Researcher: The target is a helix-turn-helix transcriptional regulator from Mesorhizobium, or possibly one domain of it: MTKVEHLTPHQSREARRLLNWSRVRLAVKSSLGEGTIGDFENGRRIPRSWKLAAMRQALEGAGVVFAVGGPKLSDPPKGEAGTATPDG

The starting nanobody, numbered sequentially like the target, is: QVQLQESGGGLVQAGGSLRLSCAASGTISSDSITGWYRQAPGKEREFVAAITRRGNADYADSVKGRFTISRDNAKNTVYLQMNSLKPEDTAVYYCAVLNFDPRTGIGTEYWGQGTQVTVSS

Predicted starting complex, target first:
């Protein structure tokens, strides 16, 4: 009965952290409002399935793999890595 | 319907600055996102920066610290200030607005025609 695992708020936040993406960046990449993503990630509202799929597709397209034990990067983007490298 | 007009492109020496403008006509939703994208010859279009109506911005790593996106709500215009320009910034720059239907939440992308930025060494 398991077709596709739905993206959870925790998975979304962790995937963005791995990519060093703001909610704005995910919103742009998934063609959703920033508020939709924020409400989802904060547990205030569950979006319709097509919105969850769009968020997941955007994250996977950027290199996130949703595996047992949580999201991981297949090829971390060097310019978007969340390393604490301060710049101007 | 939303129409976008870019301006401010041109030829500039490396290390120089340009300011791009994106003027929007039509109804822009309160949750819209305006972004800049660029495409160099033979390459895929890439994200540069985006800003929400409230002023929350995001940038590609390649432009952080050099480019600033801002908006003037009175003029319905979004700007991209580009400083410390490099030859690899040479591209056609496109403005895009992701606008949302308040009833359905469905987003529609509107694109400008593009403006050429050329950075000579």
């Amino acid at each position: 009965m398991t077709k596709v695992e739905h993206l959870t708020p925790h998975q979304s936040r962790e995937a963005r952290r791995l990519l060093n993406w703001s909610r704005v960046r995910l919103a742009v990449k998934s063609s959703l409002g920033e508020g939709t993503i924020g409400d989802f990630e904060n547990g205030r509202r569950i979006p319709r399935s097509w919105k969850l799929a769009a968020m997941r597709q955007a994250l996977e397209g950027a290199g996130v793999v949703f595996a047992v034990g949580g999201p991981k990067l297949s090829d971390p983007p060097k310019g978007e890595a969340g390393t604490a490298t301060p710049d101007g | 319907q939303v129409q976008l007009q870019e301006s401010g492109g041109g030829l500039v020496q490396a290390g120089g600055s340009l300011r791009l403008s994106c003027a929007a006509s039509g109804t822009i939703s309160s949750d819209s996102i305006t972004g800049w994208y660029r495409q160099a010859p033979g390459k895929e279009r890439e994200f540069v920066a985006a800003i929400t109506r409230r002023g929350n911005a995001d940038y590609a790593d390649s432009v952080k610290g050099r480019f600033t996106i801002s908006r003037d709500n009175a003029k319905n215009t979004v700007y991209l200030q580009m400083n410390s320009l490099k030859p690899e910034d040479t591209a056609v720059y496109y403005c895009a607005v992701l606008n949302f239907d308040p009833r359905t939440g469905i987003g529609t992308e509107y694109w400008g025609q593009g403006t050429q930025v050329t950075v000579s060494s």

Modeller: All the structures and outcomes here are model predictions, untested by experiment.

Researcher: Does Y59W together with F100D make the nanobody less effective at binding the target?

Modeller: Yes, it is predicted to be less effective. The binder's Tyr59 in CDR2 only grazes target Arg25, while Phe100 in CDR3 lies against target Ser31, Leu32 and Gly33. The variant has no reliable placement on the target. Trading an aromatic ring for a charge beside that uncharged stretch may be costly, but the bulkier tryptophan could also be responsible. The starting design remains the reference.

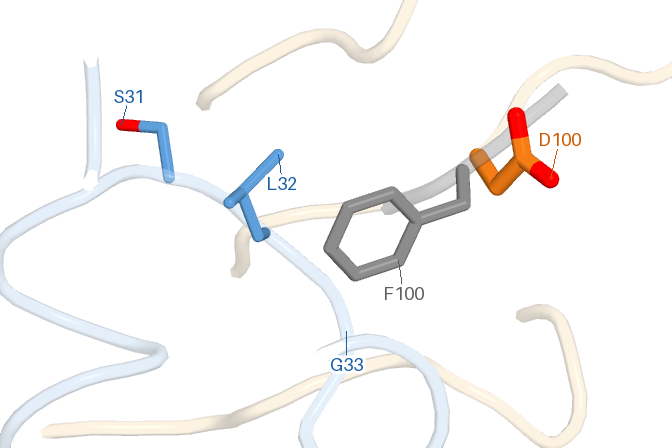
F100D is overlaid on the earlier pose beside target Ser31, Leu32 and Gly33, with the old side chain gray, the new one orange and target residues blue. The close-ups each come from a single predicted structure, whose polar contacts are dashed; the text goes by what most predictions agree on, which may be fewer bonds.

Researcher: What does T52N do to complex formation?

Modeller: Complex formation is predicted to be disfavoured, so the reference stays. Thr52 in CDR2 rests against target Val24, and with asparagine the binding geometry becomes uncertain. Threonine's methyl group may suit the valine better than a polar amide does, at least in this sequence background.

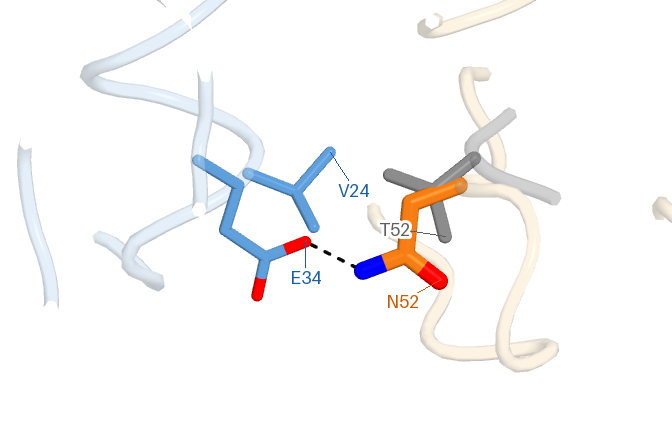
T52N is shown with target Val24 and Glu34.

Researcher: T52K: keep or toss, binding-wise?

Modeller: Toss; predicted binding worsens. In place of the binder's compact threonine against target Val24 comes a long, charged side chain, and no dependable complex emerges. Lysine might in principle pair with nearby target Glu34, but it is probably too long for this spot.

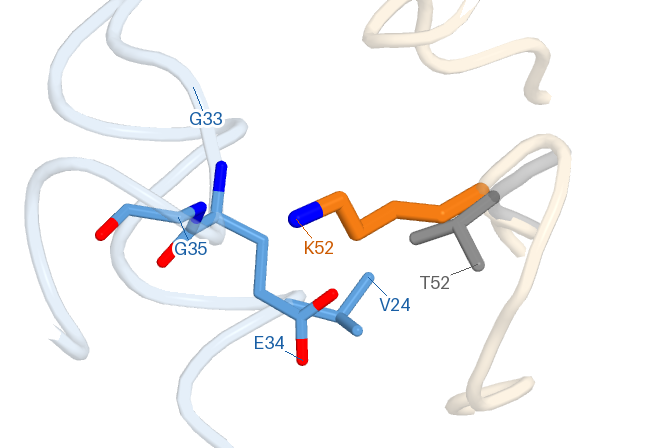
T52K is overlaid on the earlier pose near target Val24, Gly33, Glu34 and Gly35.

Researcher: Does F100V make the nanobody a less effective binder?

Modeller: No, it is predicted to be more effective, and this variant becomes the reference. Where Phe100 touches target Ser31, Leu32 and Gly33, valine touches only Gly33. The gains lie further along CDR3: the backbone of Thr104 hydrogen-bonds to target Lys51, and Gly105 and Gly107 form backbone-to-backbone hydrogen bonds with target Gly33 and Ser31, respectively. The smaller side chain seems to let the loop settle against the target's main chain.

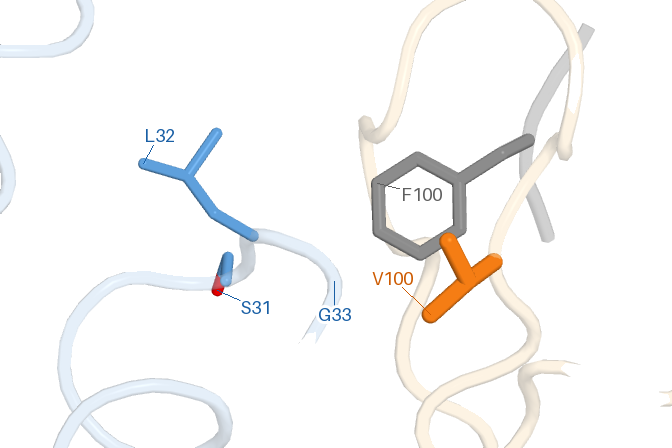
F100V is shown with target Ser31, Leu32 and Gly33.

Researcher: How should I33V affect complex formation?

Modeller: It is predicted to be strongly disfavoured, and the reference is unchanged. Ile33 in CDR1 makes a hydrophobic contact with target Val28. Valine is just one carbon smaller, yet the nanobody no longer has a well-defined position. That suggests the contact needs isoleucine's full reach.

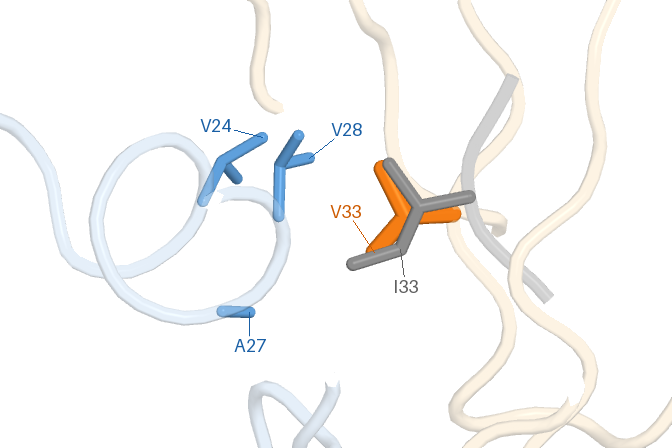
I33V is shown with target Val24, Ala27 and Val28.

Researcher: I33Q with I106F: keep or toss?

Modeller: Toss; predicted binding is far worse. In the reference, the binder's Ile33 meets target Val28, and Ile106 in CDR3 leans on target Trp50. This variant puts a polar amide at the first site and a large ring at the second, and no trustworthy arrangement results. Either could be disruptive, and their effects cannot be separated.

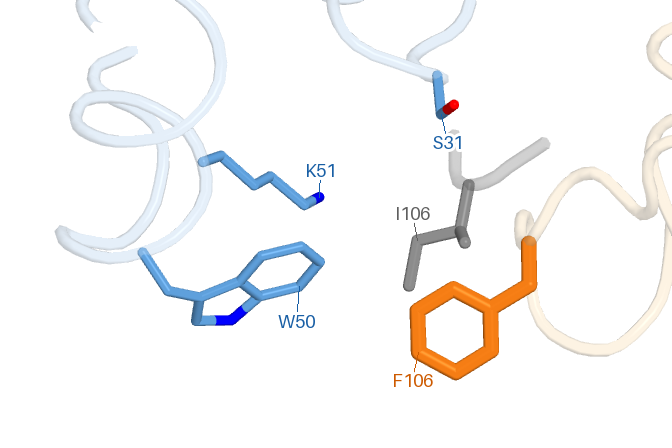
I106F is overlaid on the earlier pose near target Ser31, Trp50 and Lys51.

Researcher: Is the nanobody less effective at binding with V100G?

Modeller: Yes, much less by prediction, so valine stays. Glycine removes the CDR3 side chain that touches target Gly33, and the complex becomes poorly defined. It may also make the loop too flexible. The binder's position 100 appears to favour a compact side chain over either a large ring or none at all.

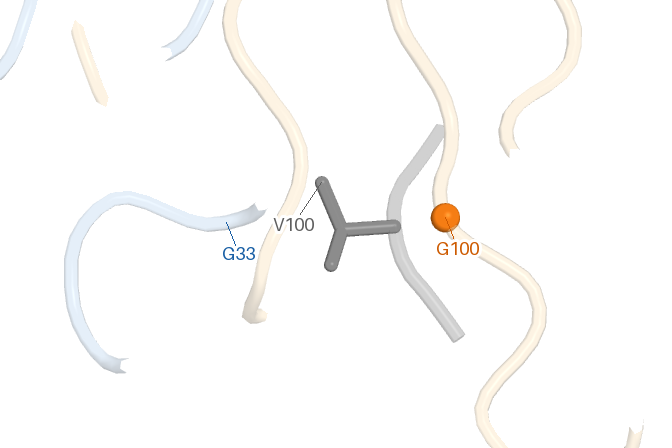
V100G is overlaid on the earlier pose beside target Gly33.

Researcher: What is the outlook for complex formation with I33G?

Modeller: It is predicted to be heavily disfavoured, and Ile33 is retained. Glycine leaves this CDR1 position nothing to set against target Val28, and no convincing binding mode appears. As with valine, the likely cost is lost hydrophobic contact with the target helix.

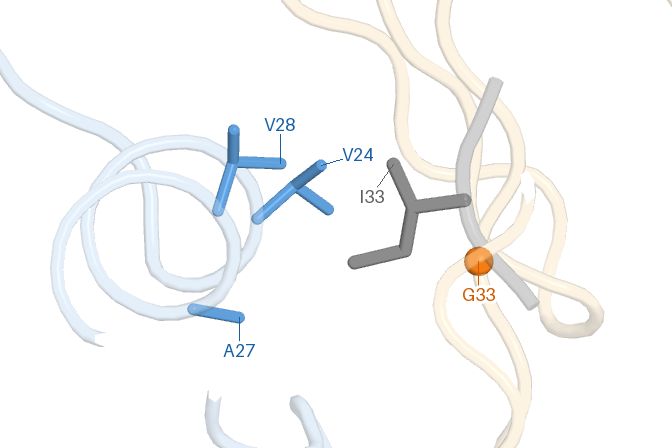
I33G is shown with target Val24, Ala27 and Val28.

Researcher: For binding, do we keep or toss L98F?

Modeller: Toss; predicted binding drops sharply. Leu98 in CDR3 sits against target Ser31, whereas the phenylalanine variant cannot be placed with any certainty. Both residues are hydrophobic, so shape is the likelier problem. A rigid ring may crowd the place where CDR3 meets the target backbone.

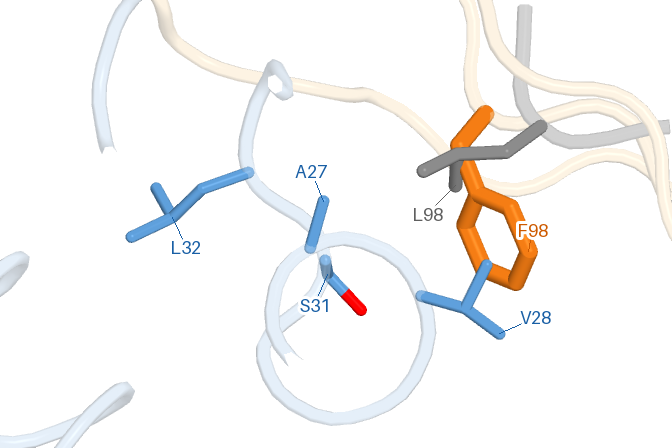
L98F is shown with target Ala27, Val28, Ser31 and Leu32.

Researcher: Do D58N and Y59K together make binding less effective?

Modeller: Yes, far less effective in the prediction, so neither is kept. Asp58 in CDR2 hydrogen-bonds to target Ser22, touches Val24 and Arg25, and forms a salt bridge with that arginine. The backbone of the binder's Tyr59 also hydrogen-bonds to Arg25. The variant has no settled position. Removing a negative charge and adding a positive one near an arginine is plausibly unfavourable, though neither substitution can be blamed individually.

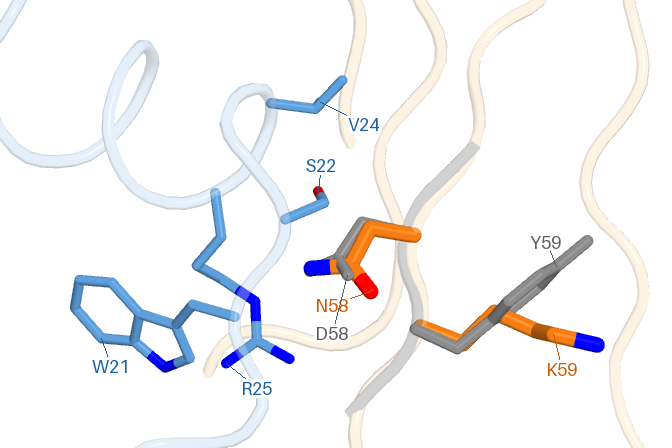
D58N and Y59K are overlaid on the earlier pose near target Trp21, Ser22, Val24 and Arg25.

Researcher: What happens to complex formation with D58E?

Modeller: It is predicted to be strongly disfavoured, and the aspartate stays. Glutamate preserves the binder's charge, yet no reliable complex is found. Aspartate reaches both target Ser22 and Arg25, and an extra methylene probably pushes the carboxylate out of position for that pair. Charge alone does not seem sufficient.

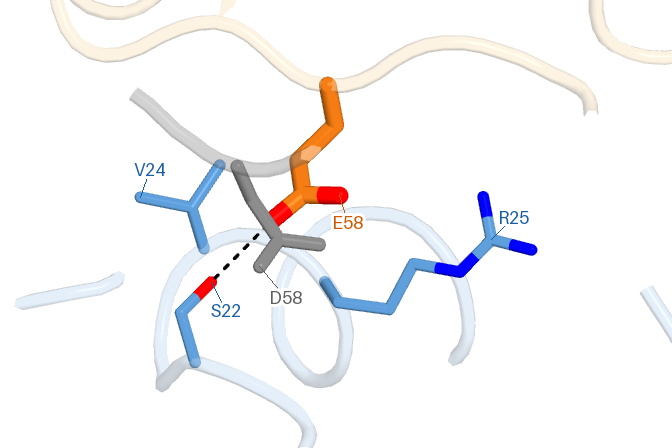
D58E is shown with target Ser22, Val24 and Arg25.

Researcher: G107Y: keep or toss?

Modeller: Toss; binding is expected to be much worse. Gly107 in CDR3 makes a main-chain hydrogen bond with the backbone of target Ser31, and with tyrosine the interface becomes uncertain. Glycine permits close approach and unusual backbone angles, and a bulky ring could interfere with either.

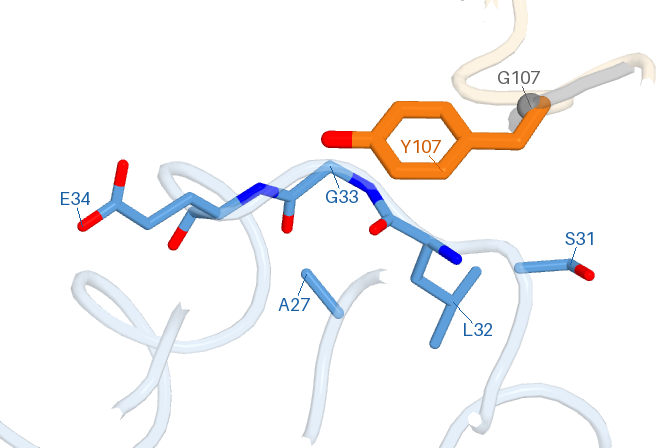
G107Y is overlaid on the earlier pose near target Ala27, Ser31, Leu32, Gly33 and Glu34.

Researcher: Does I106E leave the nanobody less effective at binding?

Modeller: No, it is predicted to be far more effective, and this is the new reference. Isoleucine at this CDR3 position touches target Trp50, while glutamate lies against both Trp50 and Lys51. Its methylenes can supply nonpolar contact, and its charge may complement the lysine, although no salt bridge is modelled. Elsewhere, the binder's framework Phe47 gains contact with target Val28, and its Asp58 gains a hydrogen bond to the backbone of target Ser22. The whole nanobody may be seated better.

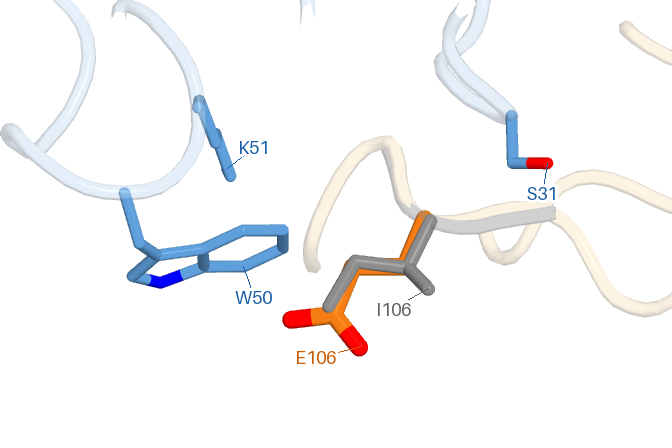
I106E is shown with target Ser31, Trp50 and Lys51.

Researcher: How would E106L affect complex formation?

Modeller: It is predicted to be greatly disfavoured, so glutamate stays. The binder's Glu106 touches target Trp50 and Lys51, but leucine gives no clear binding mode. Both isoleucine and leucine fare worse than glutamate, which suggests that a hydrophobic side chain alone is a poor match here, despite the tryptophan.

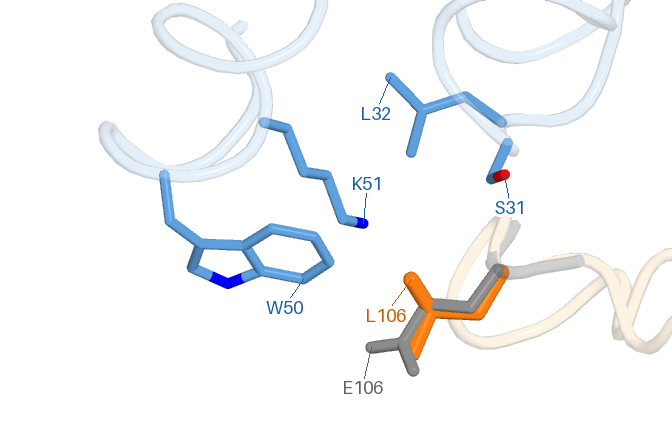
E106L is shown with target Ser31, Leu32, Trp50 and Lys51.

Researcher: Is N56G one to keep or toss?

Modeller: Toss; predicted binding is far worse. Asn56 in CDR2 only brushes target Val24 and Glu34, and glycine still brushes Val24. So small a change in contacts does not explain the result. Asparagine might help hold the loop's shape, but that is conjecture.

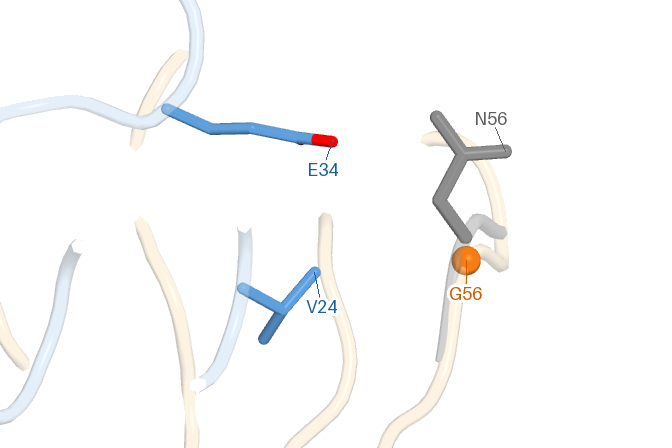
N56G is shown with target Val24 and Glu34.

Researcher: Does T52W reduce the nanobody's ability to bind?

Modeller: Yes, by a large predicted margin, and the reference stands. The binder's Thr52 fits against target Val24, whereas the tryptophan variant finds no credible placement. Together with the lysine result, this points to limited room at this CDR2 position.

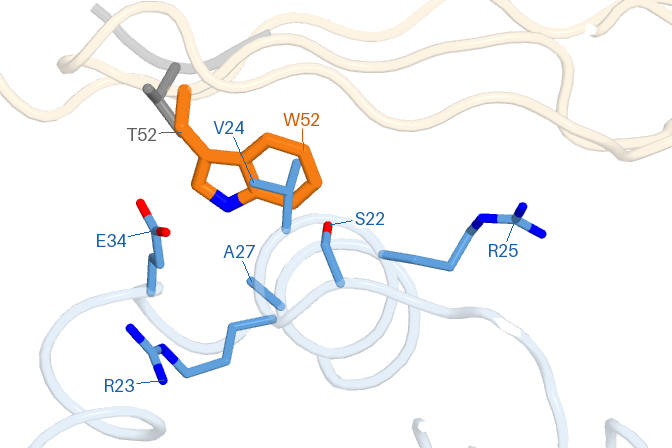
T52W is overlaid on the earlier pose near target Ser22, Arg23, Val24, Arg25, Ala27 and Glu34.

Researcher: What do T52N and E109F together do to complex formation?

Modeller: Complex formation is predicted to be favoured, and both enter the reference. Like threonine, the binder's Asn52 touches target Val24, but it also contacts and hydrogen-bonds to target Glu34. In CDR3, Glu109 only skims target Val28 and Ser31, whereas Phe109 rests on Val28, a natural hydrophobic partner. The binder's Ile33 also gains target Val24 and Glu34, and its Leu98 gains Val28.

T52N alone is unfavourable in the starting design, so its effect may depend on the CDR3 substitutions, or Phe109 may outweigh a cost. The credit belongs to the pair.

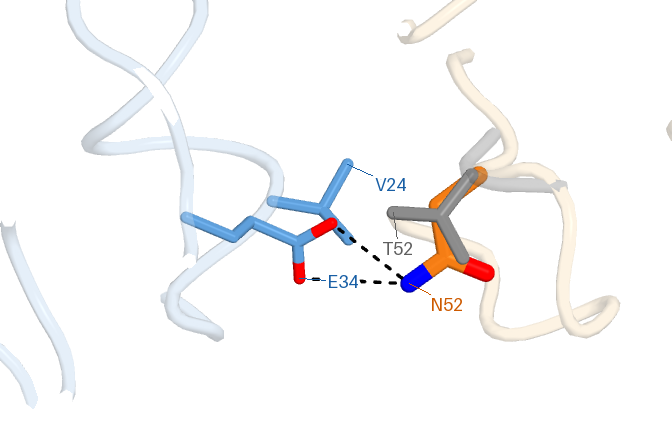
T52N is shown with target Val24 and Glu34.

Researcher: R54P with L98V: keep or toss, binding-wise?

Modeller: Toss; predicted binding worsens greatly. Arg54 in CDR2 forms a salt bridge with target Glu34 in the starting design, but it has no persistent target contact in the reference, and neither does proline. The binder's Val98 touches target Val28 and Ser31 just as leucine does, while its Ile33 loses contact with target Glu34. These differences hardly account for the drop. Proline may distort CDR2, or valine may fill its space less well.

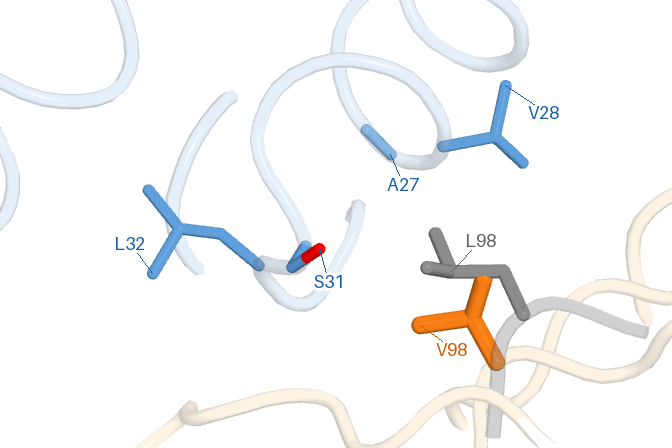
L98V is shown with target Ala27, Val28, Ser31 and Leu32.

Researcher: Does D31N make the nanobody less effective at binding?

Modeller: No, it is predicted to be about equally effective, and the reference keeps Asp31. This CDR1 aspartate hydrogen-bonds to the backbone of target Gly35 but sits near the like charge of target Glu34. Asparagine makes no lasting contact with the target. Relief from repulsion may roughly offset the lost hydrogen bond.

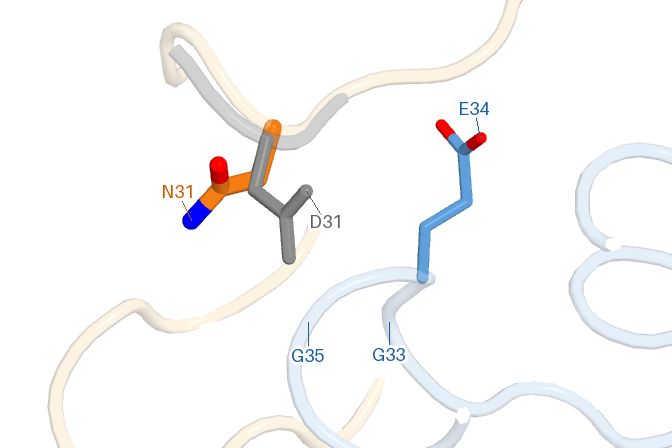
D31N is shown with target Gly33, Glu34 and Gly35.

Researcher: Which design comes out best overall?

Modeller: The one carrying T52N, F100V, I106E and E109F. It is predicted to bind far better than the starting nanobody, with a confidently modelled interface. Its sequence is: QVQLQESGGGLVQAGGSLRLSCAASGTISSDSITGWYRQAPGKEREFVAAINRRGNADYADSVKGRFTISRDNAKNTVYLQMNSLKPEDTAVYYCAVLNVDPRTGEGTFYWGQGTQVTVSS

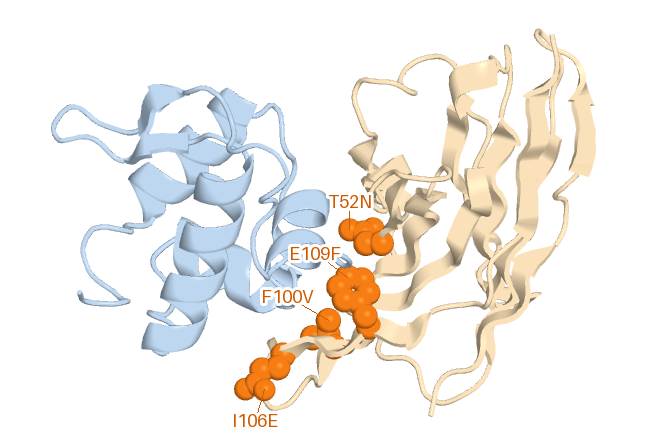
The final complex is shown with the target pale blue, the binder pale orange and the side chains that differ from the start as orange spheres.

Researcher: What does this target want from a binder?

Modeller: The predictions favour hydrophobic cover for target Val28, supplied by the binder's Ile33, Phe47, Leu98 and Phe109. Beside that patch, they favour aspartate at binder position 58, with the charge and length to engage target Ser22 and Arg25. Position 52 seems to need a small side chain against target Val24, with asparagine succeeding only alongside other substitutions. Framework Arg45 also forms a salt bridge with target Asp87, though no variant probes its importance.

In CDR3, they favour a compact valine at 100 and glutamate at 106 against target Trp50 and Lys51. Glycines at 105 and 107 pair with the backbone of target Gly33 and Ser31.

On the binder, they argue against shortening Ile33, lengthening Asp58, swapping Glu106 for an aliphatic residue, or putting glycine at 56 or 100. They also disfavour lysine or tryptophan at 52 and aromatic bulk at 98 or 107.